The target is a DUF4268 domain-containing protein from Methanobrevibacter: MTSTKMLQYNYWAKVKEEIDNKYPEFRSRKPYAQNFYNLALGSSLAEISLNINTQNSEIKSQIWIGNNKQLFDYLYEFKDEIELELELELNWKRLDNYKASIIEIVKNIDINNESNWDESIKWQLDIASKLYDAFSDRIKNFN

The starting binder is a nanobody, numbered sequentially along its chain: QVQLVESGGGLVQPGRSLRLSCAASGYSISVRTSAWYRQAPGKQRELVASITSGGITNYADSVKGRFTISRDNGKNTVYLQMNSLKPEDTAVYYCNVGRNNYWGQGTQVTVSS

A model of the two together, with the target as the first chain:
Amino acid sequence: MTSTKMLQYNYWAKVKEEIDNKYPEFRSRKPYAQNFYNLALGSSLAEISLNINTQNSEIKSQIWIGNNKQLFDYLYEFKDEIELELELELNWKRLDNYKASIIEIVKNIDINNESNWDESIKWQLDIASKLYDAFSDRIKNFN
Amino acid sequence: QVQLVESGGGLVQPGRSLRLSCAASGYSISVRTSAWYRQAPGKQRELVASITSGGITNYADSVKGRFTISRDNGKNTVYLQMNSLKPEDTAVYYCNVGRNNYWGQGTQVTVSS
């Protein structure tokens, strides 16, 4: 197991612990040595995806729409309303040349430094809670 | 684990005011939408007011201009200021945080002469 794989596993294990203690809207999942950790949104059409990149010091919280441009376009009609409700600007990425579409926020933070993990995990999960709060019912209403 | 405790209800005369409080423990209100609902006898529970994580408020038409929802993130508490109370406002008032995820036990508000 590489040092990157061990870091990924340990990071998501700590994320899982935080979810179990402080984020009851989510059902935590088993940690894996990979660069993402997904949480249910109450629909098969989309998930919340937490992402880490140790090489470029980036972390992300995103709505991941695996293959549904119509859902993306539906949600986009609420862009201004959603961003007001959250008091946040989001990056809305339709990605016309790919199956997936993404709505995300990115933060620059070096998670190779474990002293940053309390901050990075809190940021990812607080943003995830905000995304769940704003998107879950709208996605449910799409059908 | 997660608890929502409402307080501040009571019996008041028409035209008077009450302030309801909802203290949350177990998780933070700052990243979630908070709301007050009410239910009068024989009626369905209805939304009274909501406040999003970004501070955007929404009100039922029947309470606009009279009720104000607010929150104190440091105290993890959401409030409902109810002014110019009417007999029609008589109900059990419920706190809700995280949409329909968690509910308080309710506090009775009775407006009667």

Every structure and effect on binding here is a computed estimate, presumably reasonable but never measured.

The first candidate carries G54→R and I56→L in the binder's CDR2 loop, where G54 makes a backbone-to-backbone hydrogen bond with target E85 and I56 rests against target L84. Does this make a better or a worse binder? A far worse one, by prediction, with no reliable bound pose. Arginine may crowd the closely paired backbones, though either mutation could be responsible.

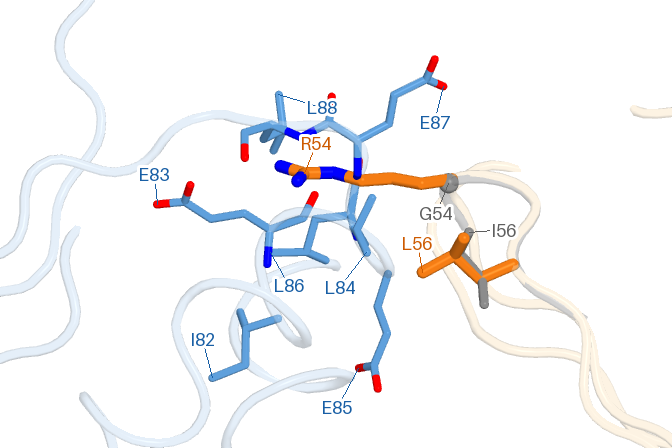
G54→R and I56→L are overlaid on the parent's pose near target L84 and E85, with old side chains gray, new ones orange and target residues blue. Each close-up shows one of several predicted models, with close polar atoms joined by dashes; some don't hold up in repeat predictions, and the text doesn't count them.

Binder Y27 lies against target P24, while binder T52 touches target E85 and hydrogen-bonds to its backbone. With Y27→W and T52→G, does the binder become less sticky? Yes, it is predicted to be much less sticky, and its placement becomes uncertain. Glycine lacks threonine's hydroxyl and packing surface, and tryptophan may be too bulky, but their effects cannot be separated.

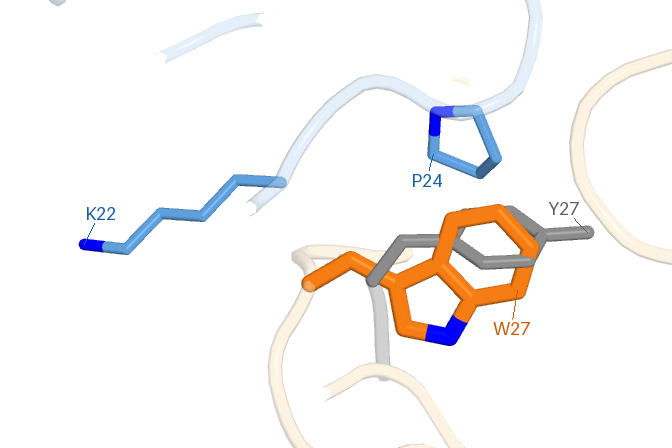
Y27→W is shown beside target K22 and P24.

In CDR3, binder N101 only grazes target E25 and Y132. If the N101→D candidate were made, would it lose grip? Yes, its modelled grip loosens sharply, leaving no dependable pose. The mutation adds a negative charge near E25, but such faint contacts do not explain so large a drop.

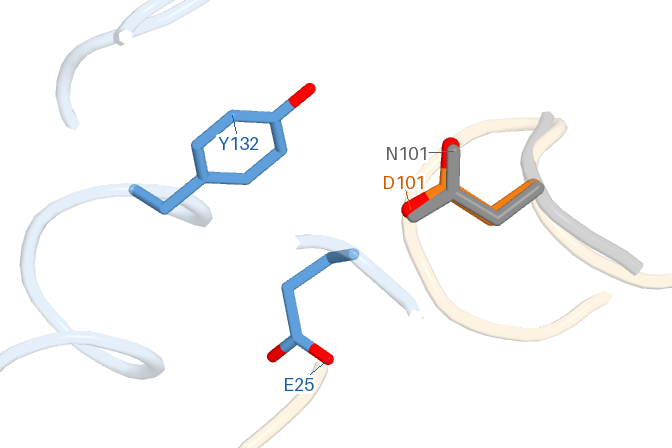
N101→D is overlaid on the parent's pose near target E25 and Y132.

Binder T33, in CDR1, hydrogen-bonds to target D133 through both backbone and side chain, and binder G54 pairs with target E85. Would swapping the parent sequence for a candidate with T33→N and G54→L improve our hit? No, it is a large predicted setback, without a convincing complex. Asparagine may misplace the bond to D133, leucine may obstruct the approach to E85, or both.

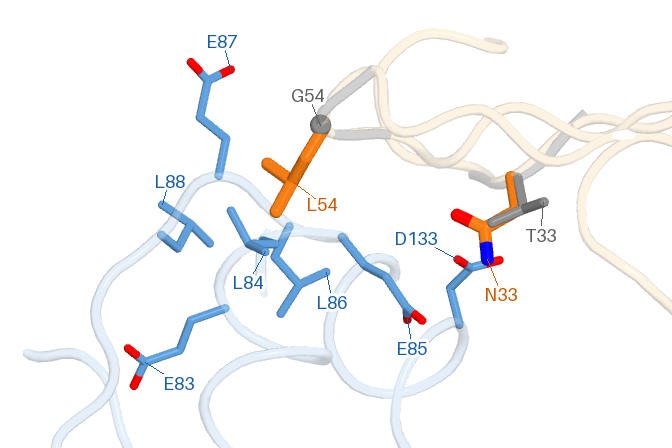
T33→N and G54→L are overlaid on the parent's pose with target E85 and D133.

Binder R99, in CDR3, forms salt bridges with target D133 and D137, and also presses against D133 and bonds to its backbone. Would dropping R99→M from the panel mean missing a better binder? No, predicted binding declines. Methionine lies against target Y132, D133 and D137 but makes none of those polar bonds, suggesting that packing alone serves this acidic patch less well.

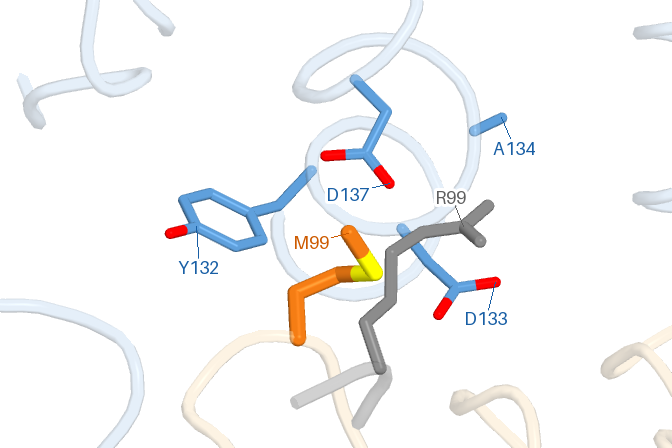
R99→M is shown with target Y132, D133 and D137.

The next candidate has only G54→K, at the glycine that bonds to the backbone of target E85. Does it raise binding? It doesn't; computed binding falls steeply, and no trustworthy pose emerges. Lysine might seem suited to the target's nearby E83, E85 and E87, but this position probably needs glycine's small size or unusual backbone freedom.

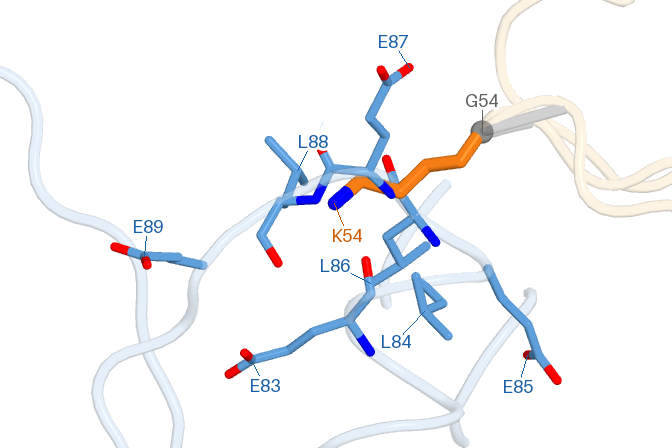
G54→K is overlaid on the parent's pose beside target E83 through E89.

Binder Y27 touches target P24, and binder V31 sits against target helix residues D126, S129 and K130. Do Y27→F and V31→L, both in CDR1, make a better or a worse binder? Neither; the prediction is comparable, so the parent sequence stays. Both replacements keep the same partners, as might be expected of similar side chains. Elsewhere, binder R99 gains a salt bridge with target E85 but comes near the like charge of target R138.

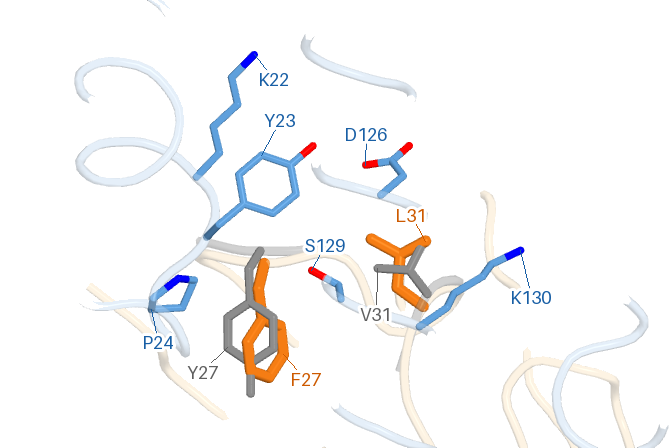
Y27→F and V31→L are shown with target P24, D126, S129 and K130.

Now T33→Y alone replaces the threonine that hydrogen-bonds to target D133. Does the binder become less sticky? Yes, far less in the prediction, which cannot place it with confidence. Tyrosine also has a hydroxyl, but holds it beyond a large ring, probably too far out to reproduce threonine's bond.

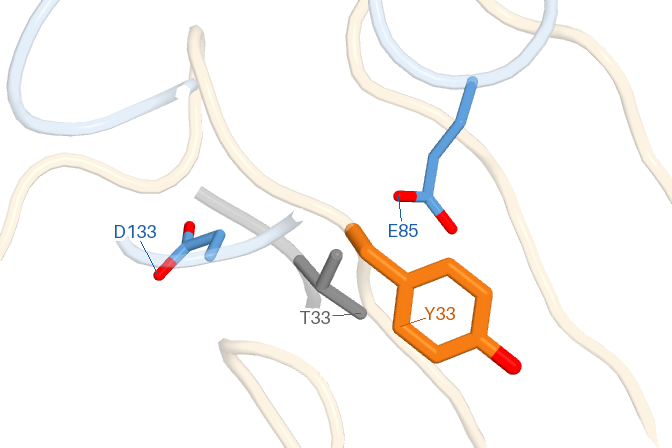
T33→Y is shown with target E85 and D133.

Binder S30 brushes target K130, and binder T52 bonds to the backbone of target E85. Would a candidate with S30→E and T52→W lose grip? Yes, its expected grip is much looser, and its pose is unresolved. Glutamate could in principle attract K130, but tryptophan removes the threonine hydroxyl and adds bulk beside E85, which may outweigh any gain.

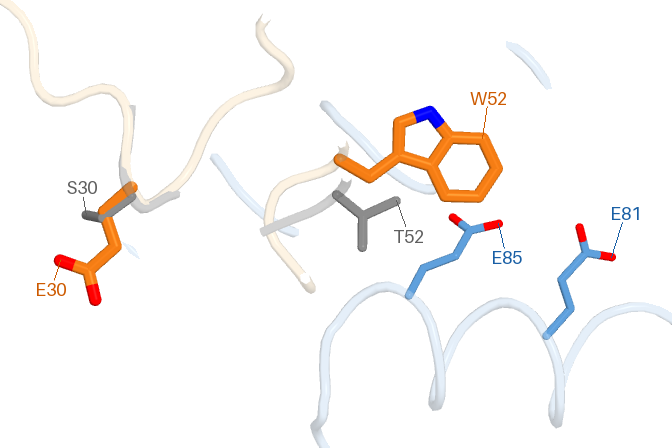
S30→E and T52→W are shown with target E81 and E85.

Binder I56 makes a hydrophobic contact with target L84. Would exchanging the parent sequence for the I56→F candidate improve our hit? Yes, it is a predicted improvement and becomes the new parent sequence. Phenylalanine meets the same leucine, and its broad ring plausibly covers that nonpolar side chain more fully.

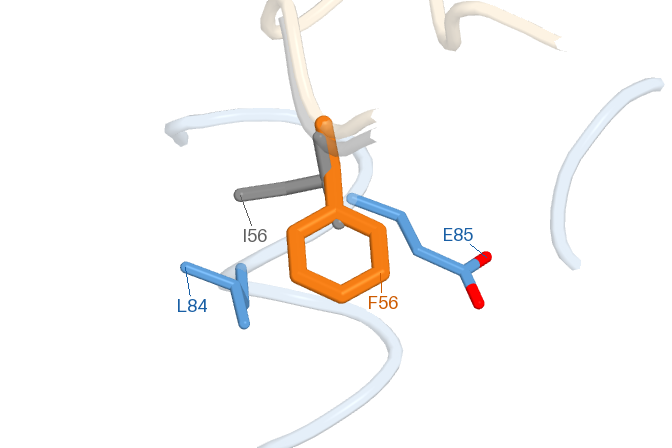
I56→F is shown beside target L84 and E85.

In this parent sequence, binder G26 skims target N21 and K22, while binder N101 has no lasting target contact. Would skipping the combination of G26→F and N101→D mean missing a better binder? Yes, it is predicted to bind better, and both mutations join F56 in the parent sequence.

F26 finds no steady partner, and D101 only brushes target Y132. Elsewhere, binder Y27 gains packing and a hydrogen bond with target E25, binder R32 gives up its E25 salt bridge and gains contact with target S129, and binder R99 loses its contact with target Y132 and its D137 salt bridge. The benefit may therefore come from loops resettling. Since N101→D alone fares badly in the starting binder, its effect seems to depend on the surrounding sequence, and neither mutation can take sole credit.

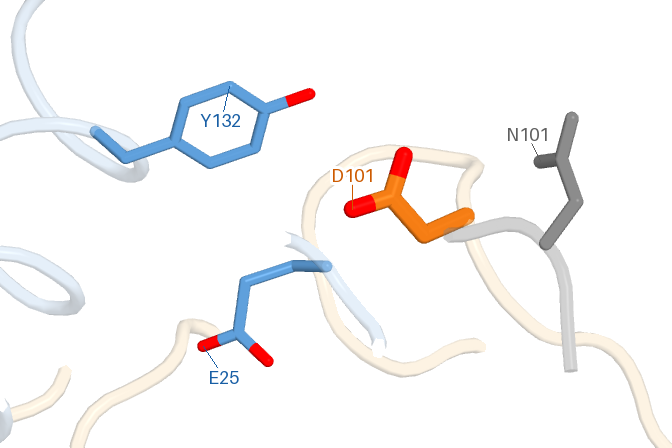
N101→D is shown with target E25 and Y132.

Binder G54 still bonds to target E85, and binder Y102 lightly touches target P24 and E25. Do G54→T and Y102→D raise binding? They don't; they greatly lower predicted binding, and no clear pose remains. Branched threonine may distort the loop at the glycine, while aspartate could repel E25.

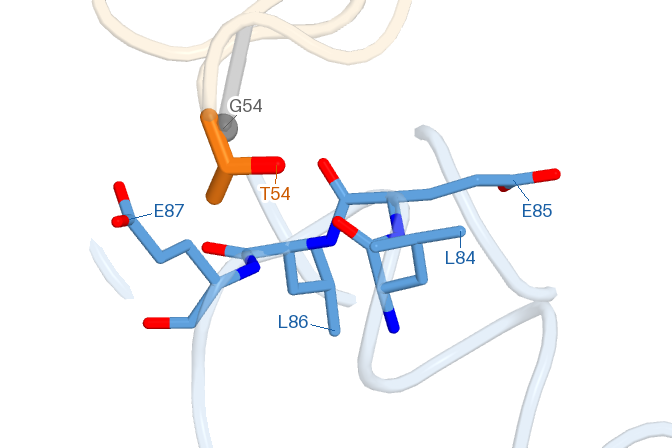
G54→T is overlaid on the parent's pose beside target L84 through E87.

T33→H and G54→F put rings at the binder positions that hydrogen-bond to target D133 and E85, respectively. Is the result a better or a worse binder? A much worse one, as modelled, with no credible placement on the target. Both sites probably lack room, consistent with the earlier single mutations at each.

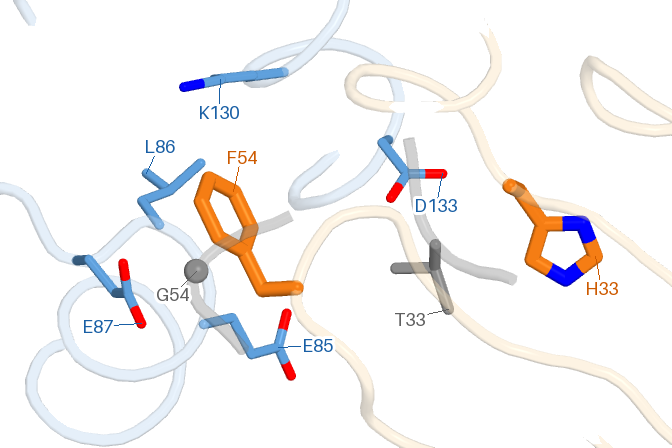
T33→H and G54→F are shown with target E85, K130 and D133.

Binder F56 rests on target L84, while binder R99 now forms salt bridges with target E85 and D133, close to target R138. With F56→M and R99→N, does the binder become less sticky? Yes, it is expected to be less sticky. Methionine touches L84 and E85, asparagine hydrogen-bonds to the backbone and side chain of D133, and binder R32 regains its salt bridge with target E25. These contacts apparently fail to make up for losing the ring, the positive charge, or both.

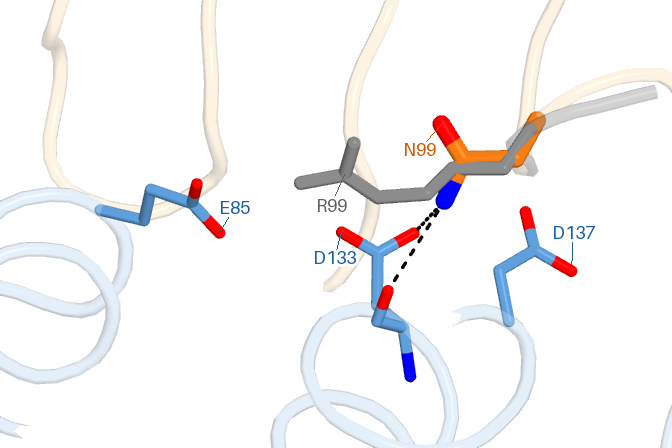
R99→N is shown with target E85, D133 and D137.

Binder R32 lies along target S129, Y132 and D133, forming a salt bridge with the aspartate, and binder G54 pairs with target E85. Would R32→Y with G54→S cost the binder grip? Yes, its computed grip weakens greatly, and the pose is uncertain. Tyrosine cannot keep the salt bridge, and even serine may be too large at position 54, though neither mutation is tested alone.

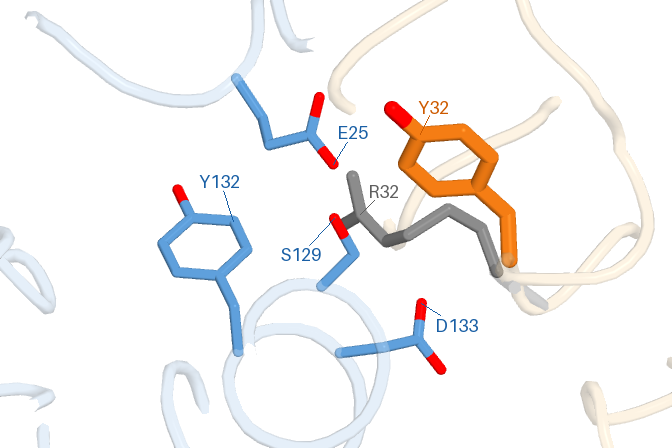
R32→Y is overlaid on the parent's pose near target E25, S129, Y132 and D133.

The best design carries G26→F, I56→F and N101→D, has a confidently modelled interface, and is predicted to bind far better than the start: QVQLVESGGGLVQPGRSLRLSCAASFYSISVRTSAWYRQAPGKQRELVASITSGGFTNYADSVKGRFTISRDNGKNTVYLQMNSLKPEDTAVYYCNVGRNDYWGQGTQVTVSS

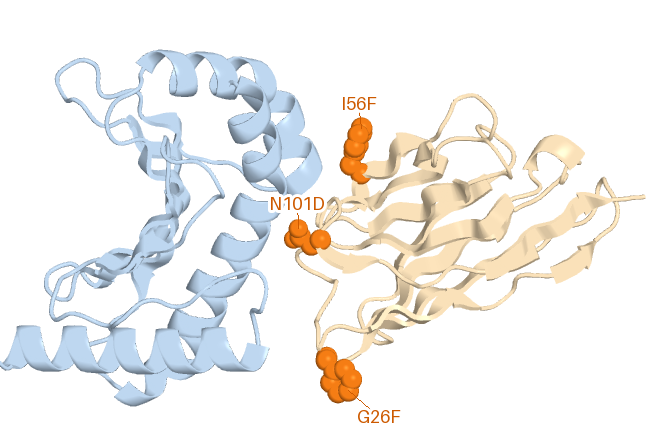
The whole final complex shows the target in pale blue and the binder in pale orange, with the side chains from G26→F, I56→F and N101→D as orange spheres.

The predictions favor a binder that holds two parts of this target. At target L84 and E85, they favor an aromatic ring at binder position 56, glycine at 54 for close backbone pairing, and probably a small hydrogen-bonding threonine at 52. Around target D133, they favor threonine at binder position 33 and arginine at 99, with arginine at 32 likely helping to match the negative charge.

The edges appear more flexible. Tyrosine or phenylalanine at binder position 27 suits target P24, and valine or leucine at 31 suits target D126, S129 and K130. Binder F26 and D101 are favored together alongside F56, probably for indirect reasons. The predictions argue against replacing the glycine at 54, enlarging 33, removing the positive charge at 99, or assuming that a mutation behaves alike in every parent sequence.